A minibinder for the UPF0102 protein DRP46_12710

The target is DRP46_12710, a UPF0102 protein from a bacterium of the candidate division Zixibacteria.

Target sequence: MFKLPSKKPEDTRHKGRSYEQQAESYLISKGYTILERNWQASHKEIDLIAQKDDTITFVEVKGARSSKFGHPAEKVDRRKQMNLVAAAERYISENGLHGYDFQIDLITIFKGRLEHYPNAFECAD

The binder has 89 residues and begins as: SRELVRVRARLDGGEEIPLDYLAEEDRLIADAPLTVIDDDGRVHVLQPGQTYPLSELADTQVIAPDRDRLRSGRVDAVIIATVLSIEPV

Structure prediction before any mutation:
Amino acid sequence: MFKLPSKKPEDTRHKGRSYEQQAESYLISKGYTILERNWQASHKEIDLIAQKDDTITFVEVKGARSSKFGHPAEKVDRRKQMNLVAAAERYISENGLHGYDFQIDLITIFKGRLEHYPNAFECAD
Amino acid sequence: SRELVRVRARLDGGEEIPLDYLAEEDRLIADAPLTVIDDDGRVHVLQPGQTYPLSELADTQVIAPDRDRLRSGRVDAVIIATVLSIEPV
């Protein structure tokens, strides 16, 4: 039987990775390139912005802190959804993005289980 | 020929992942896609046949298919869990 080295101290280990970082690692494992992390402009923010092929994807990440009941996509705040679409449109405009498809995805993380919902919110274009 | 030892990685959620191990090189070989997240947060995607140092697996997170949560075809589901130990099969 092989023995790995001792675990890192509990408090150091658990503080090292946020739900956004876990979602980022998942996206990279699926072949995405991460364009932005925690992108902010004025009062707009996007958790992750990623690209795969000719599609740029704006990602909302919801961990245990944001969902305790039922399917996360069924309980998404409409105001939050509208704000995310507006933030995506601002990012597209600021960066002069052309020739891409755009979509908004949801990633949920609960008890170490990650689910990825492509096109969870309708983008304005 | 290289000597392969069948092993299993035990994860902190209770799951186990079968792997092959090259004892003389102290490296594992992926026999299916496996993702390892190292201490720096770097993502190492191993395709079948690619190797990773066994000594560097301690307390790393891995990404594996979530086979207990089958969904209709609109959802991708994975487990993100920490490697606790590697044991011979």
């Amino acid at each position: 039987m092989f023995k790995l080295p001792s675990k890192k101290p509990e408090d150091t280990r658990h503080k090292g990775r946020s739900y956004e970082q876990q979602a980022e690692s998942y996206l990279i494992s699926k072949g995405y390139t991460i364009l932005e992390r925690n992108w902010q402009a004025s009062h707009k923010e996007i958790d992750l912005i990623a690209q795969k092929d000719d599609t740029i994807t704006f990602v909302e990440v919801k961990g245990a802190r944001s969902s305790k009941f039922g399917h996360p996509a069924e309980k998404v705040d409409r105001r939050k959804q509208m704000n995310l679409v507006a933030a995506a449109e601002r990012y597209i405009s600021e960066n002069g993005l052309h020739g891409y498809d755009f979509q908004i995805d949801l990633i949920t993380i609960f008890k170490g289980r990650l689910e990825h919902y492509p096109n969870a919110f309708e983008c304005a274009d | 020929s290289r000597e392969l030892v069948r092993v299993r990685a035990r994860l902190d959620g209770g799951e186990e992942i079968p792997l092959d191990y090259l004892a003389e090189e102290d490296r594992l070989i992926a026999d299916a896609p496996l993702t390892v997240i190292d201490d720096d947060g770097r993502v190492h995607v191993l395709q079948p046949g690619q190797t990773y140092p066994l000594s560097e697996l301690a307390d790393t997170q891995v990404i594996a298919p979530d086979r207990d949560r089958l969904r209709s075809g609109r959802v991708d589901a994975v487990i993100i869990a920490t490697v606790l130990s590697i044991e011979p099969v």

The site on the target comprises the N-terminal segment from F2 to R17, a helix face from Q22 to K30, and a strand with its flanking loops from K111 to P118. All structures and outcomes here are computed, and none has experimental support. Each variant is made from the running best, initially the starting design, and compared with it.

1. For the binder carrying S to A at position 55, association with the target is predicted to be favored over the running best. Neither side chain at this loop position keeps a contact with the target, and elsewhere binder Q61 loses its hydrogen bond to target R17. The contacts do not explain the gain. A55 is carried forward.

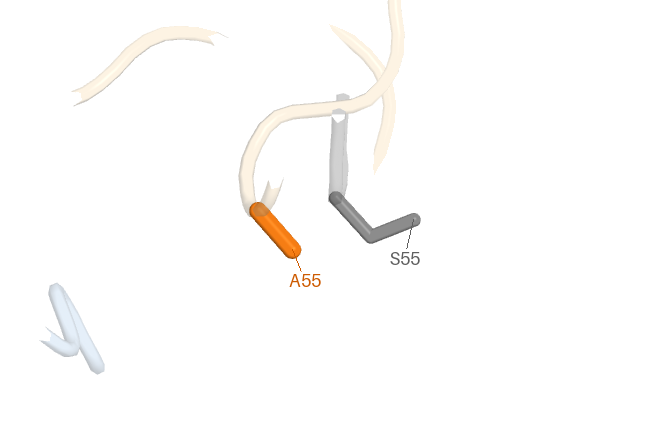
S to A at binder position 55, with no target residue near enough to draw; close-ups show old side chains in gray, new ones in orange and target residues in blue. Only one of the repeated predictions is pictured each time, with dashes for its possible hydrogen bonds; the description keeps to bonds found in a majority of the models.

2. With D to E at position 39, predicted binding comes out about equal to the running best. The longer loop side chain gives up a salt bridge to target K8 and only grazes target H14, while binder Q61 regains its hydrogen bond to target R17. Either these changes offset each other or neither matters much. D39 stays.

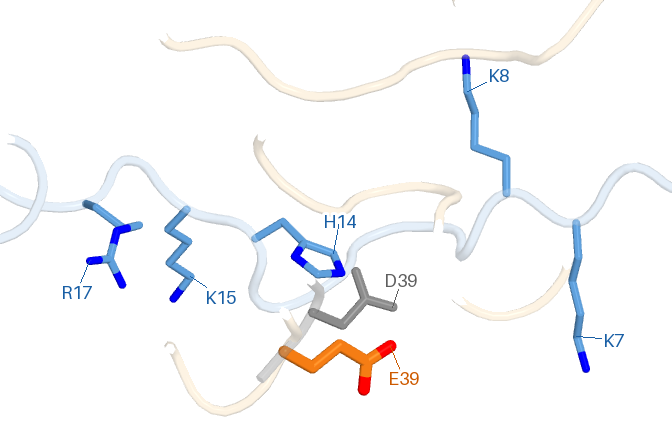
D to E at binder position 39, with target K7, K8, H14, K15 and R17.

3. The variant with L to T at position 22, A to L at position 58 and L to D at position 84 is expected to bind more avidly than the running best. Where A58 only brushes target K7, L58 rests against both S6 and K7. D84 brings a carboxylate to the fringe of the same lysine, position 22 stays off the interface, and binder V5 gains contact with target F2. Fuller coverage of the target's N-terminal segment may account for the gain, although no single replacement can be credited. All three are carried forward.

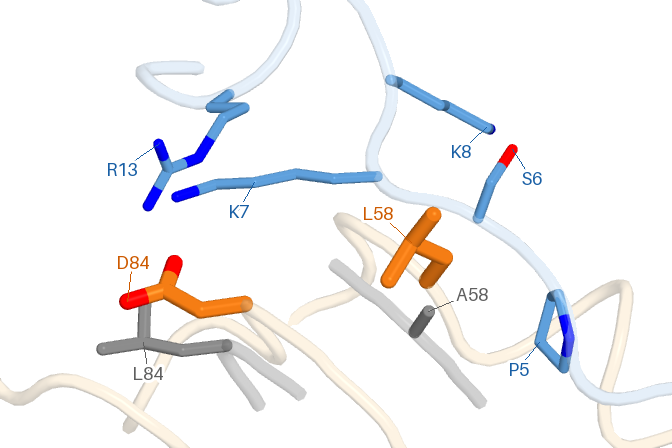
A to L at binder position 58 and L to D at position 84, with target P5, S6, K7, K8 and R13.

4. For I to H at position 79, the model indicates greatly impaired binding. I79 lies lightly against target G112 and R113, whereas histidine reaches only G112. Among other shifts, binder E15 loses its salt bridge to R113. Position 79 sits between V78 and I80, whose backbones pair with the target strand, so exchanging a β-branched residue for a polar ring may unsettle both that pairing and the arginine. I79 is retained.

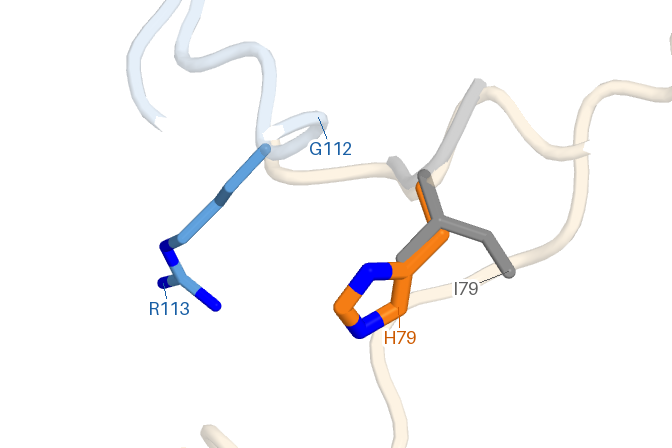
I to H at binder position 79, with target G112 and R113.

5. The predicted effect of A to P at position 77 is to weaken binding sharply. Both residues make only glancing contact with target L114 and E115, but binder D76 loses its hydrogen bond to target Y26, and binder V75 slides from target Y117 to P118. Proline lacks an amide hydrogen and restricts the backbone, so it probably distorts the pairing strand. A new backbone hydrogen bond from binder L58 to target K8 does not compensate, and A77 stays.

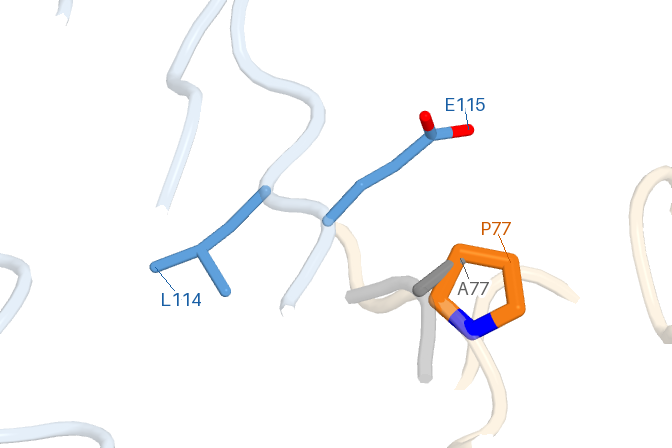
A to P at binder position 77, with target L114 and E115.

6. For the binder carrying V to S at position 43, Q to Y at position 61 and D to Y at position 76, modelled association is strongly disfavored relative to the running best. The binder shifts on the target, and none of the new residues holds a contact. V43 had covered target S25 and I28, and Q61 had grazed R17. D76 had joined the target's helix and strand, hydrogen bonding to Y26, pairing with the charge of K30 and bonding to the H116 backbone. Losing D76 or V43 is a plausible cause, but the effects cannot be separated. The variant is dropped.

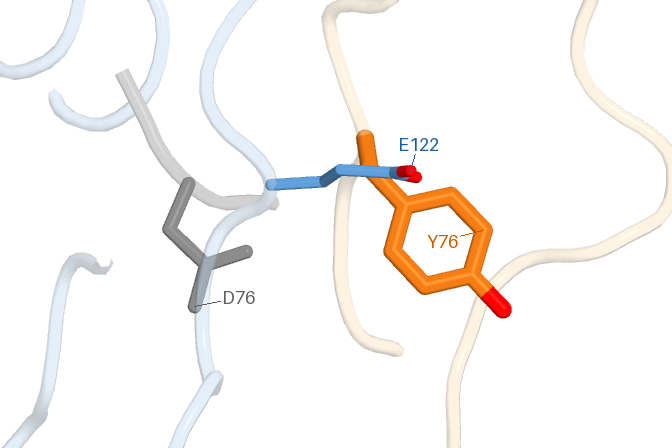
D to Y at binder position 76, with target E122 and the old binder superposed on the new pose.

7. With I to L at position 63, computed binding comes out much weaker than for the running best. Isoleucine spans S25 and Y26 of the target helix, while leucine keeps only Y26. Contacts around target F2 and L4 also rearrange. Since the two side chains are isomers, the loss points to shape: branching at the β-carbon probably suits both the binder's strand and the helix surface. I63 is kept.

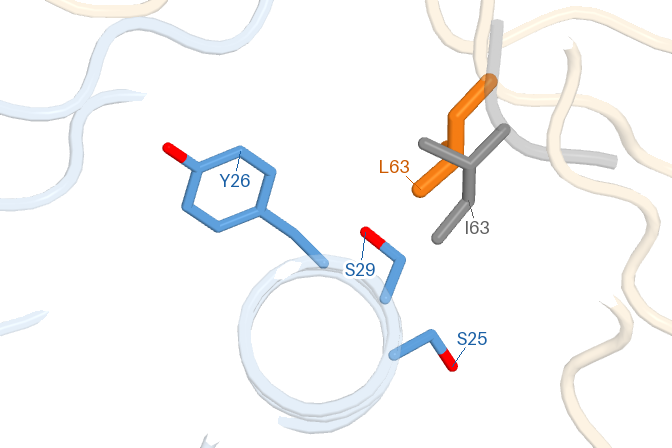
I to L at binder position 63, with target S25, Y26 and S29.

8. The variant with V to F at position 5 is predicted to bind about as well as the running best. The larger ring fails to keep the valine's contact with target F2, and binder E3 and P88 lose touch with target F2 and L4, respectively. These contacts at the tip of the target chain thus appear to contribute little. V5 remains.

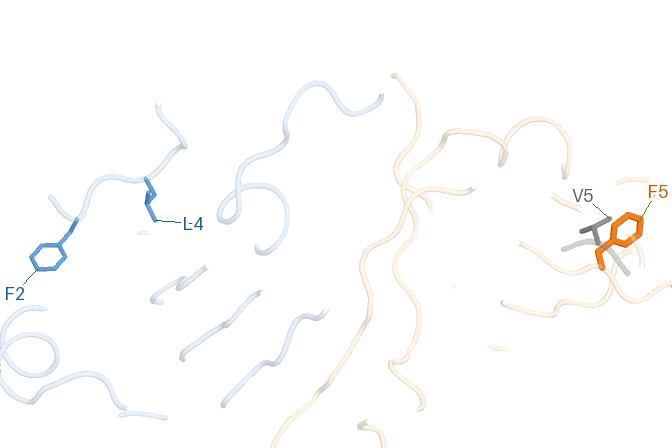
V to F at binder position 5, with target F2 and L4.

9. For R to Y at position 74, the model indicates impaired binding. The arginine in this loop skims target H116 and P118, and tyrosine adds only a light touch on Y117. With no firm contact lost at this position, the cause is unclear, although a flexible, charged side chain may suit the edge of the site better than a ring. R74 stays.

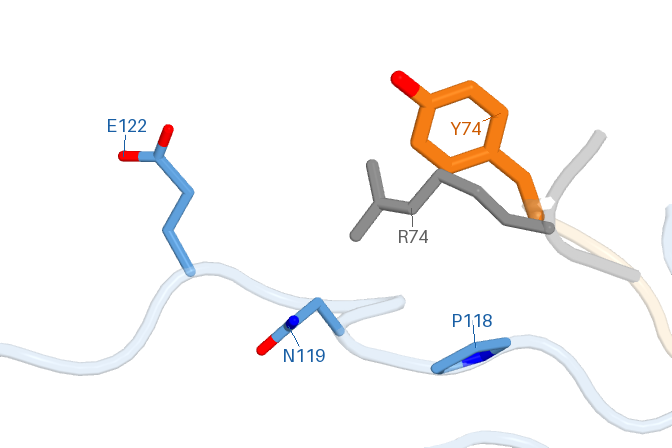
R to Y at binder position 74, with target P118, N119 and E122.

10. Replacing I with V at position 37 is predicted to weaken binding. Isoleucine sits snugly against target S25, while valine, one carbon shorter, only brushes S25 and R17. The strand residue apparently needs its full length to reach the target helix, and I37 is retained.

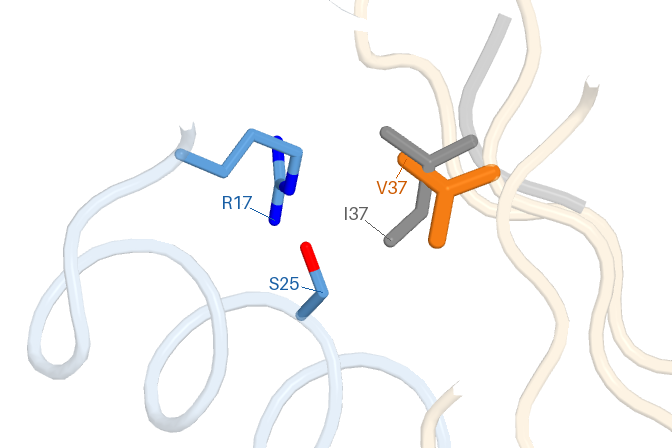
I to V at binder position 37, with target R17 and S25.

11. For the binder carrying D to E at position 66, predicted association is heavily disfavored relative to the running best. Either acid forms a salt bridge from this loop to target R113, but with glutamate present, binder E15 loses its own bridge to that arginine, as it does in variant 4. The extra methylene may draw R113 out of a position where neighboring acids can share it. D66 is kept.

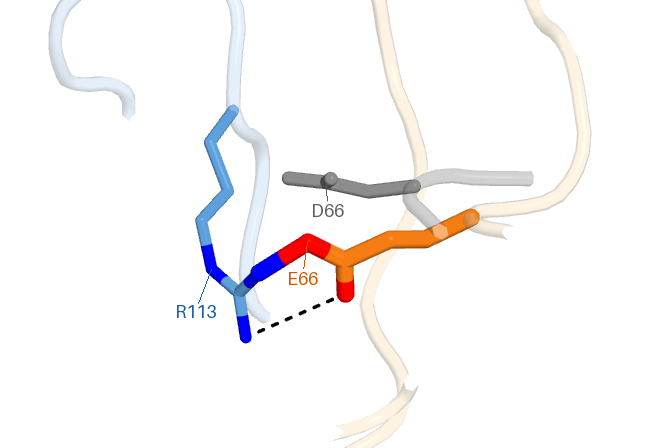
D to E at binder position 66, with target R113.

12. With R to N at position 71, modelled binding comes out weaker than for the running best. The arginine extends from a loop to form a salt bridge with target E115, whereas the short, neutral asparagine makes no lasting contact. Binder V75 settles against E115, but a hydrocarbon side chain cannot balance its charge, which probably explains the loss. R71 stays.

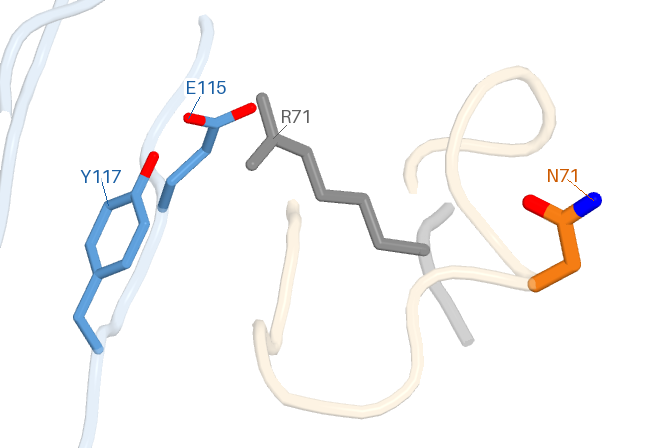
R to N at binder position 71, with target E115 and Y117.

13. The variant with I to K at position 80 is expected to bind far less avidly than the running best, and no reliable placement on the target emerges. I80 nestles against target Q22 and L114 while its backbone hydrogen bonds to G112. Lysine would put a positive charge into this close packing, on a site already rich in basic residues, which is the likely difficulty. I80 is retained.

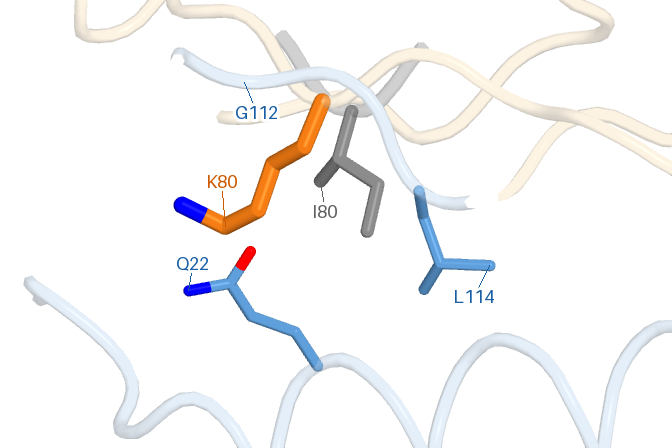
I to K at binder position 80, with target Q22, G112 and L114.

14. For E to D at position 3, L to M at position 11 and D to E at position 76, the model indicates essentially unaltered binding. D3 loses contact with target F2, while M11 keeps the leucine's contacts with target G112 and R113 and adds K111. E76 gives up target Y26 but preserves the K30 salt bridge and the backbone bond to H116. Either acid seems acceptable at 76, although gains and losses could be cancelling. The running best is unchanged.

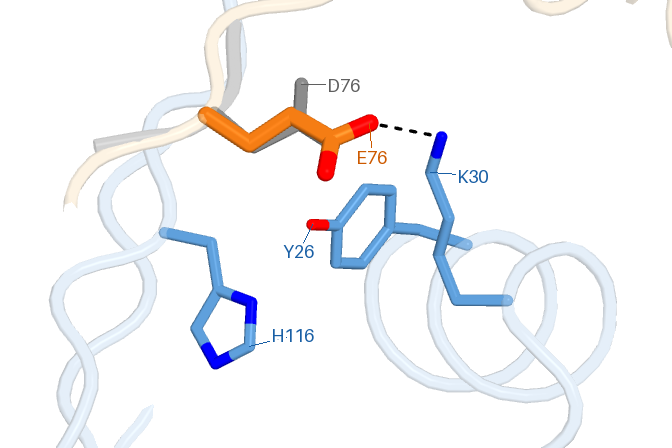
D to E at binder position 76, with target Y26, K30 and H116.

15. Together, I to A at position 37, D to N at position 39 and D to E at position 76 are predicted to weaken binding greatly. A37 scarcely reaches target S25, and N39 trades a faint contact with target K8 for one with H14. E76 keeps its bonds to target Y26, K30 and H116. Because E76 is tolerated in variant 14 and even valine at 37 is costly, the alanine is the leading suspect, though the lost charge at 39 may contribute. None is adopted.

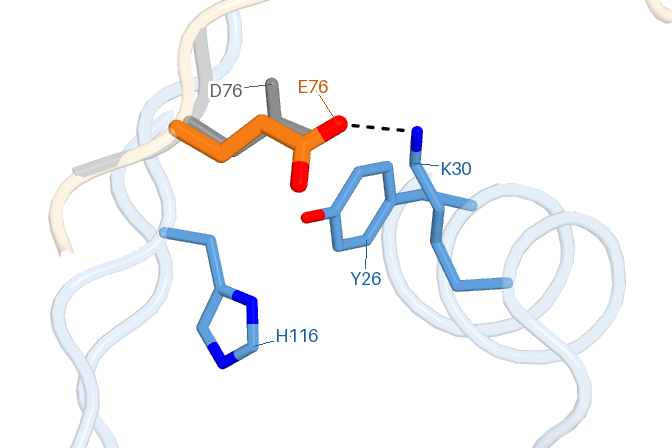
D to E at binder position 76, shown beside target Y26, K30 and H116.

16. For the binder carrying D to E at position 12, computed association is disfavored relative to the running best. D12 lies against target K111, and the glutamate loses that contact despite bearing the same charge. The shorter side chain may fit this loop better or hold it closer to the target. D12 stays.

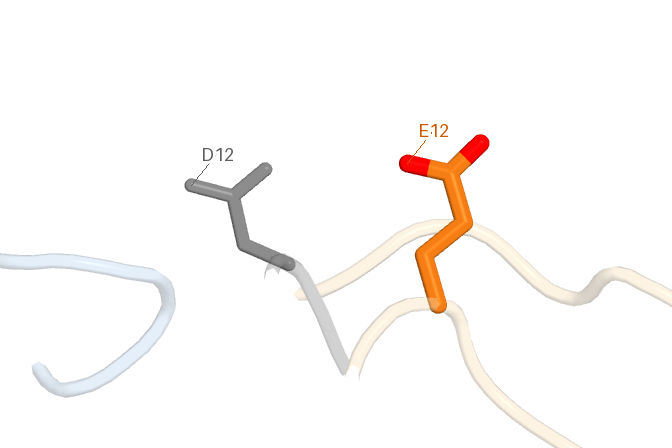
D to E at binder position 12, with the old binder superposed on the new pose and no target residue near enough to draw.

17. With T to P at position 35, D to F at position 39 and R to Y at position 74, predicted binding comes out far weaker than for the running best. The model cannot place the binder with confidence, so only the old contacts are known: T35 rests on target S29, D39 grazes K8, and R74 skims H116 and P118. Y74 is unfavorable alone, and proline within a strand may add to the damage, but the shares are unknown. The variant is dropped.

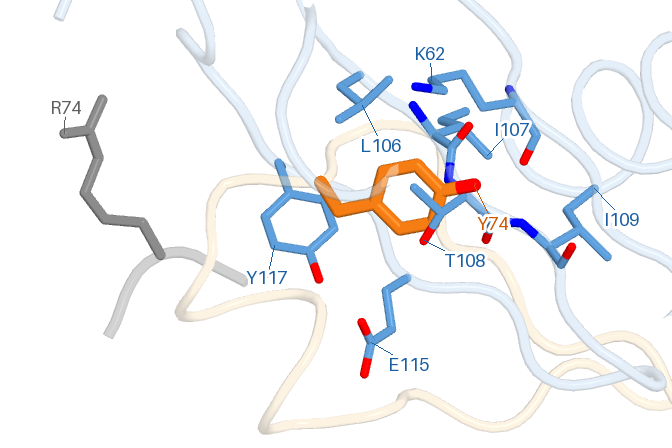
R to Y at binder position 74, with the variant superposed on the earlier design's pose and target K62, L106, I107, T108, I109, E115 and Y117 drawn.

The best design overall is variant 3, which differs from the start by T22, A55, L58 and D84. Its interface is modelled with confidence, and its predicted binding is far better than that of the starting design.

Final sequence: SRELVRVRARLDGGEEIPLDYTAEEDRLIADAPLTVIDDDGRVHVLQPGQTYPLAELLDTQVIAPDRDRLRSGRVDAVIIATVDSIEPV

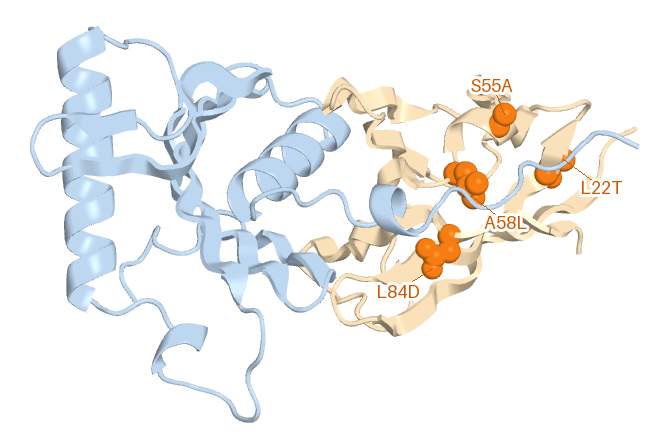
The final complex, with the target in pale blue, the binder in pale orange and side chains that differ from the start as orange spheres.

For this target, the predictions favor a regular binder strand whose backbone pairs through positions 76, 78 and 80 with target H116, L114 and G112. That strand does best with an acid at 76 facing target K30, a nonpolar side chain at 78 against Y26 and L114, and isoleucine at 79 and 80. Against the target helix, the predictions favor isoleucine at binder positions 37 and 63, alongside T35, V43 and V45.

Around this core, the favored charges complement those of the target: binder E15, D66 and D68 at R113, D59 at R13, and R71 at E115. The short aspartate is preferred at 12 and 66, and arginine at 74. Covering target S6 and K7, with binder L58 and a nearby D84, appears helpful, while individual contacts with F2 seem dispensable. The changes to avoid are proline, histidine or lysine at the tested positions of the pairing strand, shorter or differently branched side chains against the helix, and removal of the charge facing target E115.